User: The target is a hemerythrin-like domain-containing protein from Archaea.

Target sequence: MVDPIEIIKKEHQIIQKYISELDEMTYSVSVNVRDLSFMFKEVFRFLEQHEKKEELLFEALSDGGYEIAIEQVKFEHGDIKEKRDIVLKAINKGDEGEIKGVLHIECAELVDRIKAHILAEEGAMDKIRWDKVDKDTVEKIELLQIVPSRKLL

Starting minibinder: MTKEEIEELVLEIIKILRKKYKEEFYKKKNKVYRLYFKIEGDKLSLYLRIISANGLSESTKIYEFTIDIEDFDLEDFYNQYSDMFIEALKEQ

The two are predicted to dock like this:
Amino acid sequence: MVDPIEIIKKEHQIIQKYISELDEMTYSVSVNVRDLSFMFKEVFRFLEQHEKKEELLFEALSDGGYEIAIEQVKFEHGDIKEKRDIVLKAINKGDEGEIKGVLHIECAELVDRIKAHILAEEGAMDKIRWDKVDKDTVEKIELLQIVPSRKLL
Amino acid sequence: MTKEEIEELVLEIIKILRKKYKEEFYKKKNKVYRLYFKIEGDKLSLYLRIISANGLSESTKIYEFTIDIEDFDLEDFYNQYSDMFIEALKEQ
Repeated sequence: MVDPIEIIKKEHQIIQKYISELDEMTYSVSVNVRDLSFMFKEVFRFLEQHEKKEELLFEALSDGGYEIAIEQVKFEHGDIKEKRDIVLKAINKGDEGEIKGVLHIECAELVDRIKAHILAEEGAMDKIRWDKVDKDTVEKIELLQIVPSRKLL
Repeated sequence: MTKEEIEELVLEIIKILRKKYKEEFYKKKNKVYRLYFKIEGDKLSLYLRIISANGLSESTKIYEFTIDIEDFDLEDFYNQYSDMFIEALKEQ
């Protein structure tokens, strides 16, 4: 039996590594647009897979009576997506001056938002011990077939 | 110097400060900190944004400086104000 909370926590470690790389770019005076575009798209492709299964897991735990603010989690995923789209639009236009401005402001806000979002989720998950989750909730979660997200790198 | 050139220099200062005191940022769990700035006319304003794990986002103006765009010196600015930036971060 695979611990789905451990899967989510391991994926947060992967996301934090990607976000650390983006964070370094938010202070850069010079940027390689091709490398940025590739990394940004890969990070958010991974994040989207992660968010879909995370919401399923968290909804099942919340329905089982565990303390997960599922509606706030979903709201924050939407907010992150909106901020992502702003940054991605600038990257796709390819104007280096516009991209630098977006990196220093909107991308920095996005990075900070993702970091704070993960902290909140880790805090909630730390209150839940998988080996003590009730059997009805475990059975519902096992039907979800939660598996690790795929990386391309 | 142009506004854009001053902005780039101030970003280098923020990058240096963040790199130098990265561990101070990580020691305060459940919060995310970011220094940022705005230049409006001859005013450079430095802000500290704090995003708490519960989703609250607050920005506070730390300092506001009158700058001489034609006579701006990055090293003098850093030497004069870097300790003030560090003190402000420690108090948050």

Expert: All structures and binding effects here come from computation, not measurement.

User: Explain what the binder edits V32→I and L56→W do to binding.

Expert: They are predicted to impair it severely. In the starting design, strand residue V32 rests against the target's D112, K115 and A116, while loop residue L56 has no stable contact. The variant has no reliable docked model, so contacts cannot explain the loss.

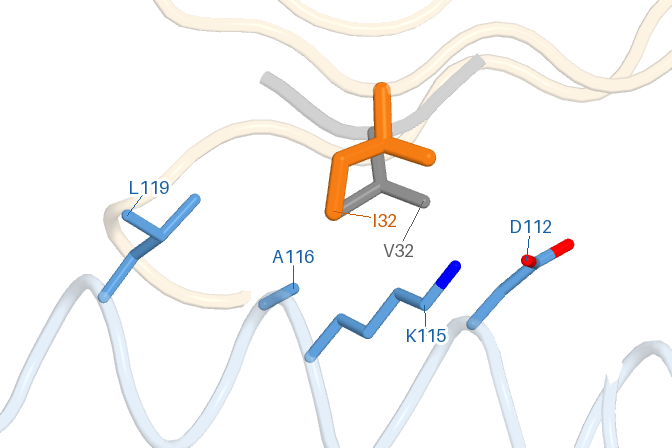
V32→I beside the target's D112, K115, A116 and L119, with old side chains gray, new ones orange and target residues blue. In every panel, a dashed line is a polar contact in that particular model; the description keeps to bonds found in a majority of the models.

User: Should E12→L, N30→L, V32→I and A53→V be avoided?

Expert: No, together they greatly boost predicted binding, and this variant becomes the parent sequence. I32 keeps valine's contacts and reaches the target's L119, while V53 adds A116 to the L119 and A120 that alanine touches. Larger nonpolar side chains plausibly cover this helix face better, though no edit is isolated. L12 and L30 make no stable contact, and the binder's E58 gains a salt bridge to R113.

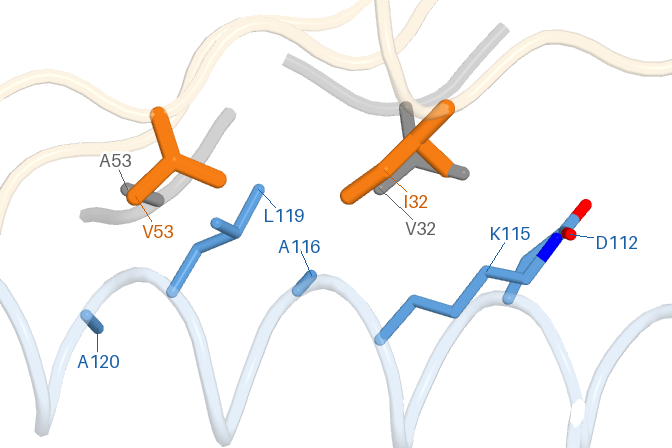
V32→I and A53→V with the target's D112, K115, A116, L119 and A120.

User: Predict the outcome of E8→D, R18→K and F37→H on complex formation.

Expert: It is predicted to be disfavoured, so the parent sequence stays. On the binder's first helix, D8 gains a salt bridge to the target's K100, but K18 loses arginine's bridges to D23 and E24, keeping only Y27. H37 gives up a faint touch on I105. Which change costs most is unclear.

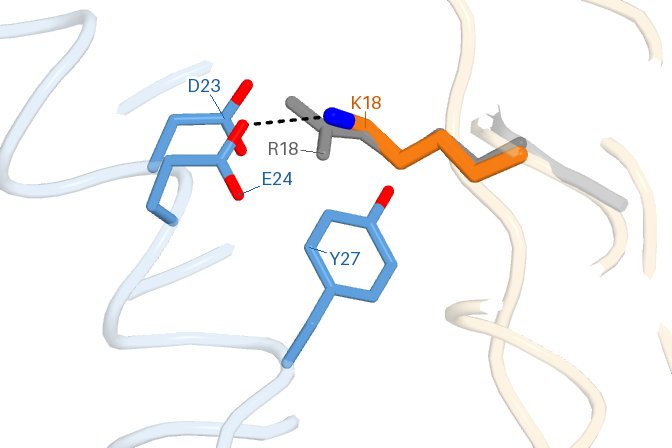
R18→K near the target's D23, E24 and Y27.

User: If you tried L11→H, R18→K, R49→Y and G55→N, what would you anticipate?

Expert: A steep predicted decline, with no dependable placement on the target. In the parent sequence, L11 lies against the target's V29 and H104, R18 pairs with D23 and E24, R49 pairs with D112, and G55 grazes A120. Making L11 polar while removing the charge at 49 may be too costly.

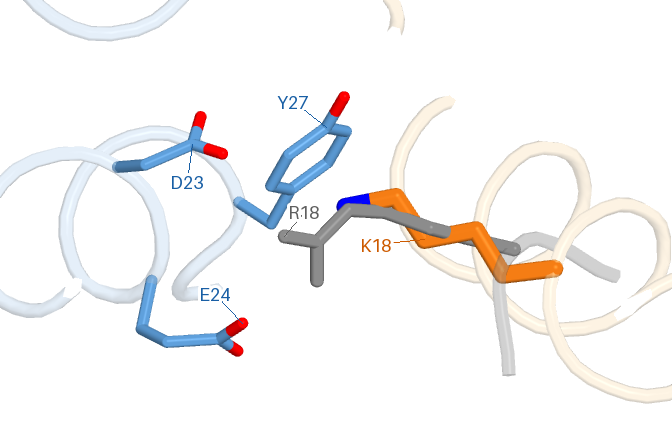
R18→K by the target's D23, E24 and Y27, with the variant overlaid on the parent sequence's pose.

User: What do R34→T and F37→H do to binding?

Expert: They are predicted to weaken it sharply, leaving no credible complex. From the binder's first strand, R34 forms salt bridges with the target's D23 and D112 and hydrogen bonds with T26, Y27 and the backbone of A108. Threonine is too short and uncharged to reproduce that network. It is the likelier cause, since F37 only brushes I105.

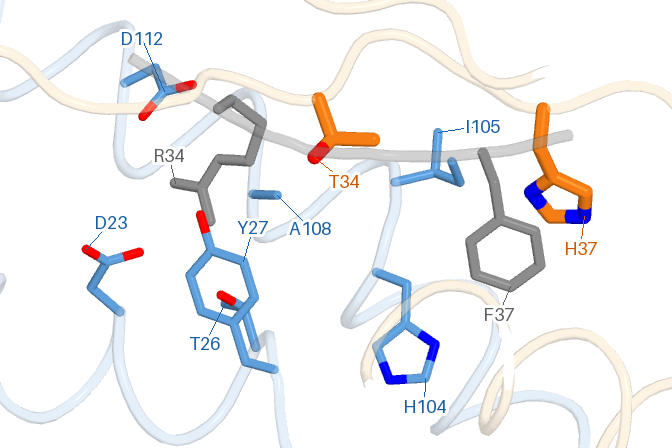
R34→T and F37→H overlaid on the parent sequence's pose, near the target's D23, Y27, I105 and D112.

User: Should L56→W and D83→S be avoided?

Expert: No, predicted binding improves, and both enter the parent sequence. L56 merely skims the target's A69 and A124, whereas tryptophan's broad ring lies across A69, Q72, V73, E76, A120 and E121. That probably explains the gain, as position 83 makes no stable contact either way. I32 and W56 fare badly together in the first variant, so their value seems to depend on the surrounding sequence.

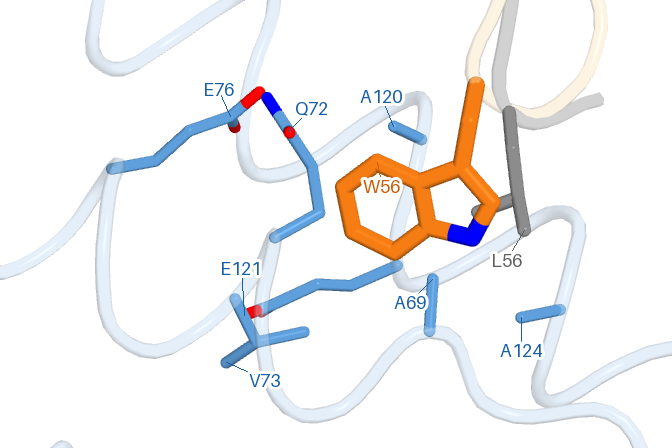
L56→W among the target's A69, Q72, V73, E76, A120, E121 and A124.

User: How do K15→R, Y33→G, R34→Q and V53→L affect complex formation?

Expert: It is predicted to be strongly disfavoured, and no convincing pose emerges. Glutamine lacks R34's charge for the target's D23 and D112. The binder's K15 and Y33 hardly touch Y27, but glycine may loosen the strand, and leucine may fit A116, L119 and A120 less well than V53.

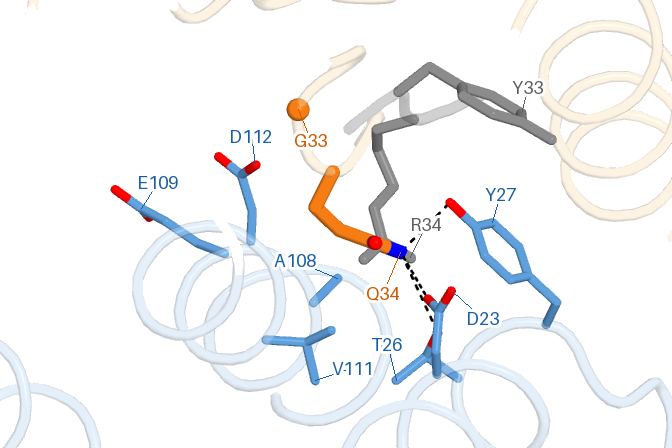
R34→Q and Y33→G with the target's D23, T26, Y27 and D112.

User: What would you anticipate from K31→H, I32→V and L35→P?

Expert: A large predicted decline, without a trustworthy docked structure. The binder's K31 and I32 both meet the target's L119, and L35 makes a backbone hydrogen bond to Y27. Proline has no amide hydrogen and suits strands poorly, so it may distort the segment carrying R34.

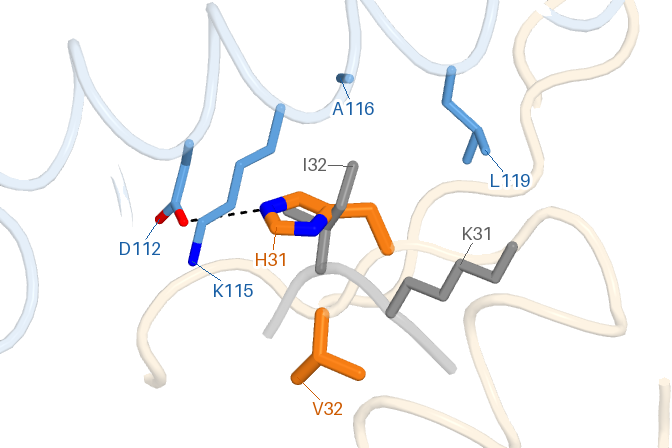
I32→V and K31→H beside the target's D112, K115, A116 and L119.

User: Explain what L11→W, R18→W, G55→I and W56→M do.

Expert: They greatly impair predicted binding. W11 trades the target's V29 for Y27 while keeping H104, and W18 loses arginine's salt bridges and its Y27 contact. M56 only grazes E67, A69 and Q72, giving up tryptophan's broad footprint. I55 reaches G123, A124 and K127, apparently without compensating.

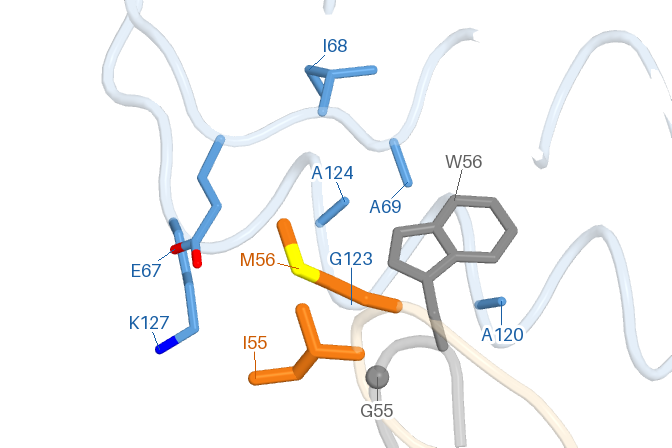
W56→M and G55→I near the target's E67, A69, A120, G123, A124 and K127.

User: Should E8→D, R18→V, Y33→E and G55→F be avoided?

Expert: As a set, yes: predicted binding drops steeply, and the binder finds no reliable position. Valine lacks R18's reach and charge near the target's D23, E24 and Y27, and E33 may put an acid near that acidic area. In the parent sequence, E8 touches V29 and G55 skims A120, but those edits' effects cannot be separated.

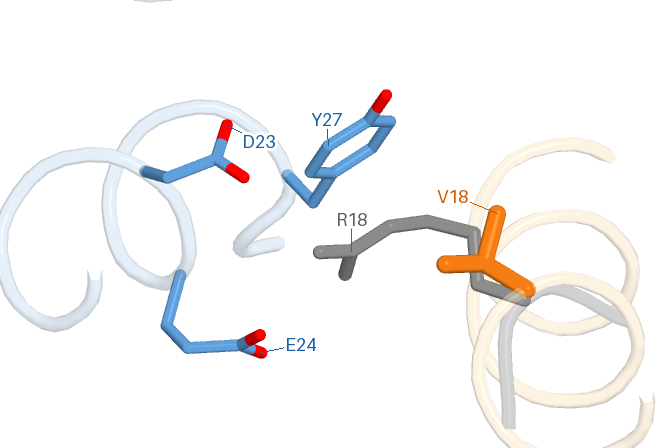
R18→V by the target's D23, E24 and Y27, with the variant superimposed on the parent sequence's pose.

User: Predict the outcome of R18→I and R34→N.

Expert: Complex formation is predicted to be heavily disfavoured, with no dependable pose. Both binder arginines pair with the target's D23 and lean on Y27. Short, neutral replacements would leave that acidic region without its positive partners.

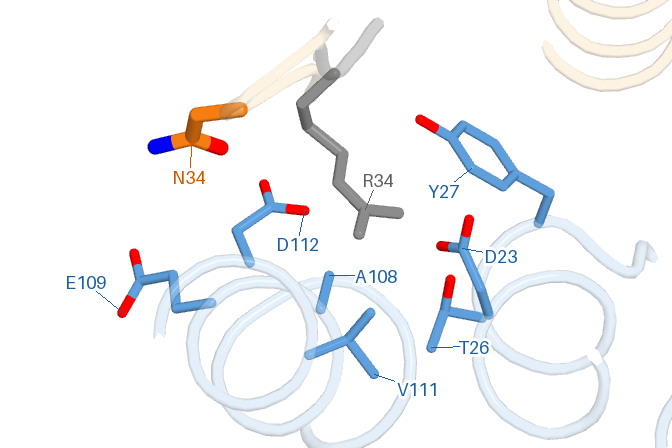
R34→N superimposed on the parent sequence's pose, near the target's D23, T26, Y27 and D112.

User: If you tried K15→V and R34→H, what would you expect?

Expert: A decline in predicted binding. V15 exchanges a faint contact with the target's Y27 for packing against H104. H34 hydrogen-bonds to E109 but abandons D23, T26, Y27, A108 and D112. Being shorter and mostly neutral, histidine seems unable to span the target's helices as arginine does.

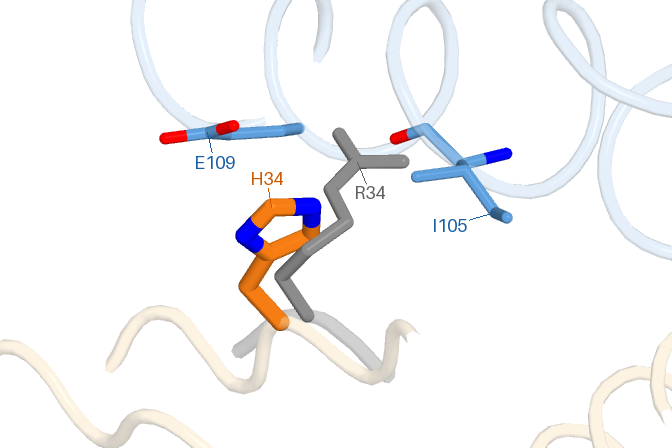
R34→H with the target's I105 and E109, the old binder overlaid on the new pose.

User: What do R18→K, I32→V and R34→T do to binding?

Expert: They are predicted to impair it badly, and the binder shifts. T34 touches only the target's E109. V32 keeps D112 and meets R113 but loses K115, A116 and L119. K18 now pairs with D112 instead of D23 and E24. The shift suggests that R34, perhaps with I32, holds the strand in place.

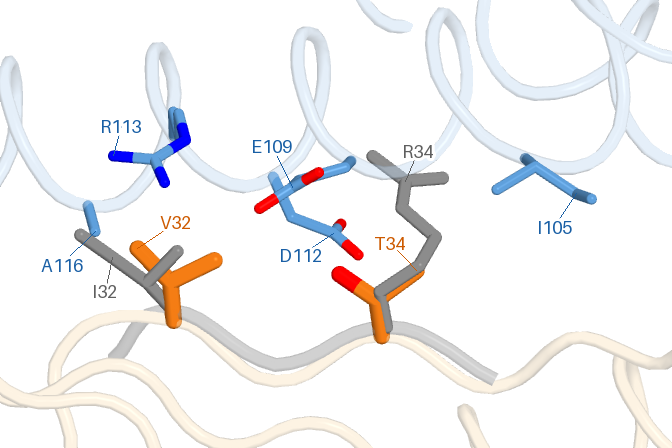
R34→T and I32→V near the target's E109, D112, R113 and A116, the old binder overlaid on the new pose.

User: Should E8→D, R18→K and F85→M be avoided?

Expert: No, they boost predicted binding, giving a new parent sequence. D8 keeps the target's V29 and gains a salt bridge to K100. K18 retains only Y27, so arginine's bridges appear dispensable here. M85 makes no stable contact, but the binder's L11 gains Y27, and Y36 and the F37 backbone engage H104. D8 and K18 fare worse in the third variant, which has H37 and lacks W56, S83 and M85, so context evidently matters.

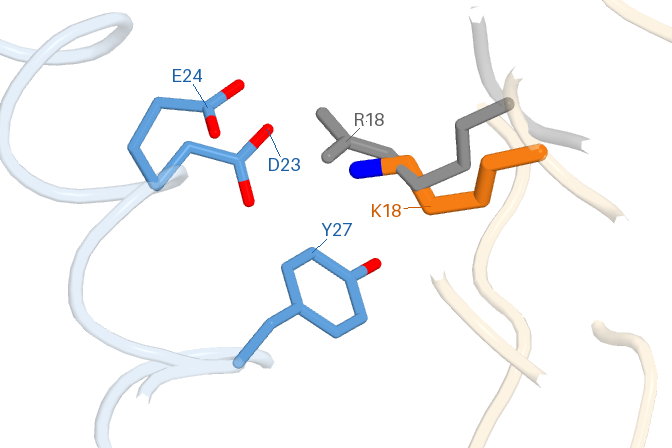
R18→K beside the target's D23, E24 and Y27.

User: Predict the outcome of I14→D, K15→Y, R34→N and R49→Y.

Expert: Complex formation is predicted to be strongly disfavoured, with no credible docking. The binder's I14 and K15 flank the target's Y27, where aspartate would be a poor packing partner. Replacing R34 and R49 also removes the positive partners of D112.

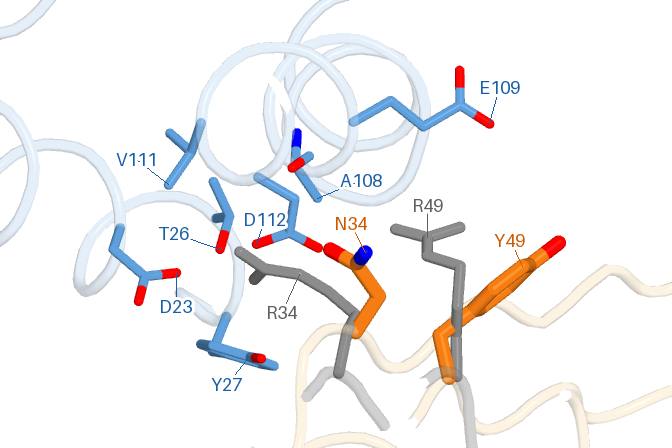
R34→N and R49→Y superimposed on the parent sequence's pose, near the target's D23, Y27 and D112.

User: Which design is best overall?

Expert: The variant that adds E8→D, R18→K and F85→M, which also carries L12, L30, I32, V53, W56 and S83. It is predicted to bind far better than the start, with a confidently modelled interface.

Final sequence: MTKEEIEDLVLLIIKILKKKYKEEFYKKKLKIYRLYFKIEGDKLSLYLRIISVNGWSESTKIYEFTIDIEDFDLEDFYNQYSSMMIEALKEQ

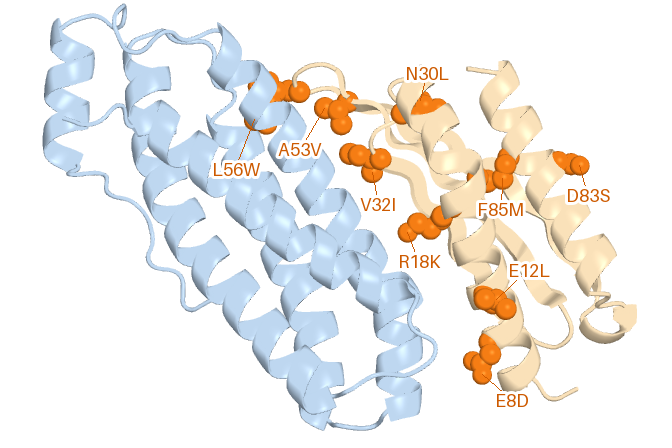
The final complex, target pale blue and binder pale orange, with side chains that differ from the start as orange spheres.

User: What does this target want from a binder?

Expert: The predictions favour arginine at binder position 34, linking the target's D23 and D112. Every variant replacing it fares worse, though none changes it alone. They also favour branched nonpolar residues at 32 and 53 against A116 and L119, and tryptophan at 56 over A69, Q72, V73 and A120.

Around the target's Y27, the modelled interface uses nonpolar L11 and I14 and a long, positive side chain at 18. The binder's Y36 and F37 meet H104, while D8, R49 and E58 pair with K100, D112 and R113.

The predictions argue against short or neutral residues at 34, uncharged ones at 18, polar ones at 11 or 14, and proline or glycine in the first strand, though all this rests on combined edits.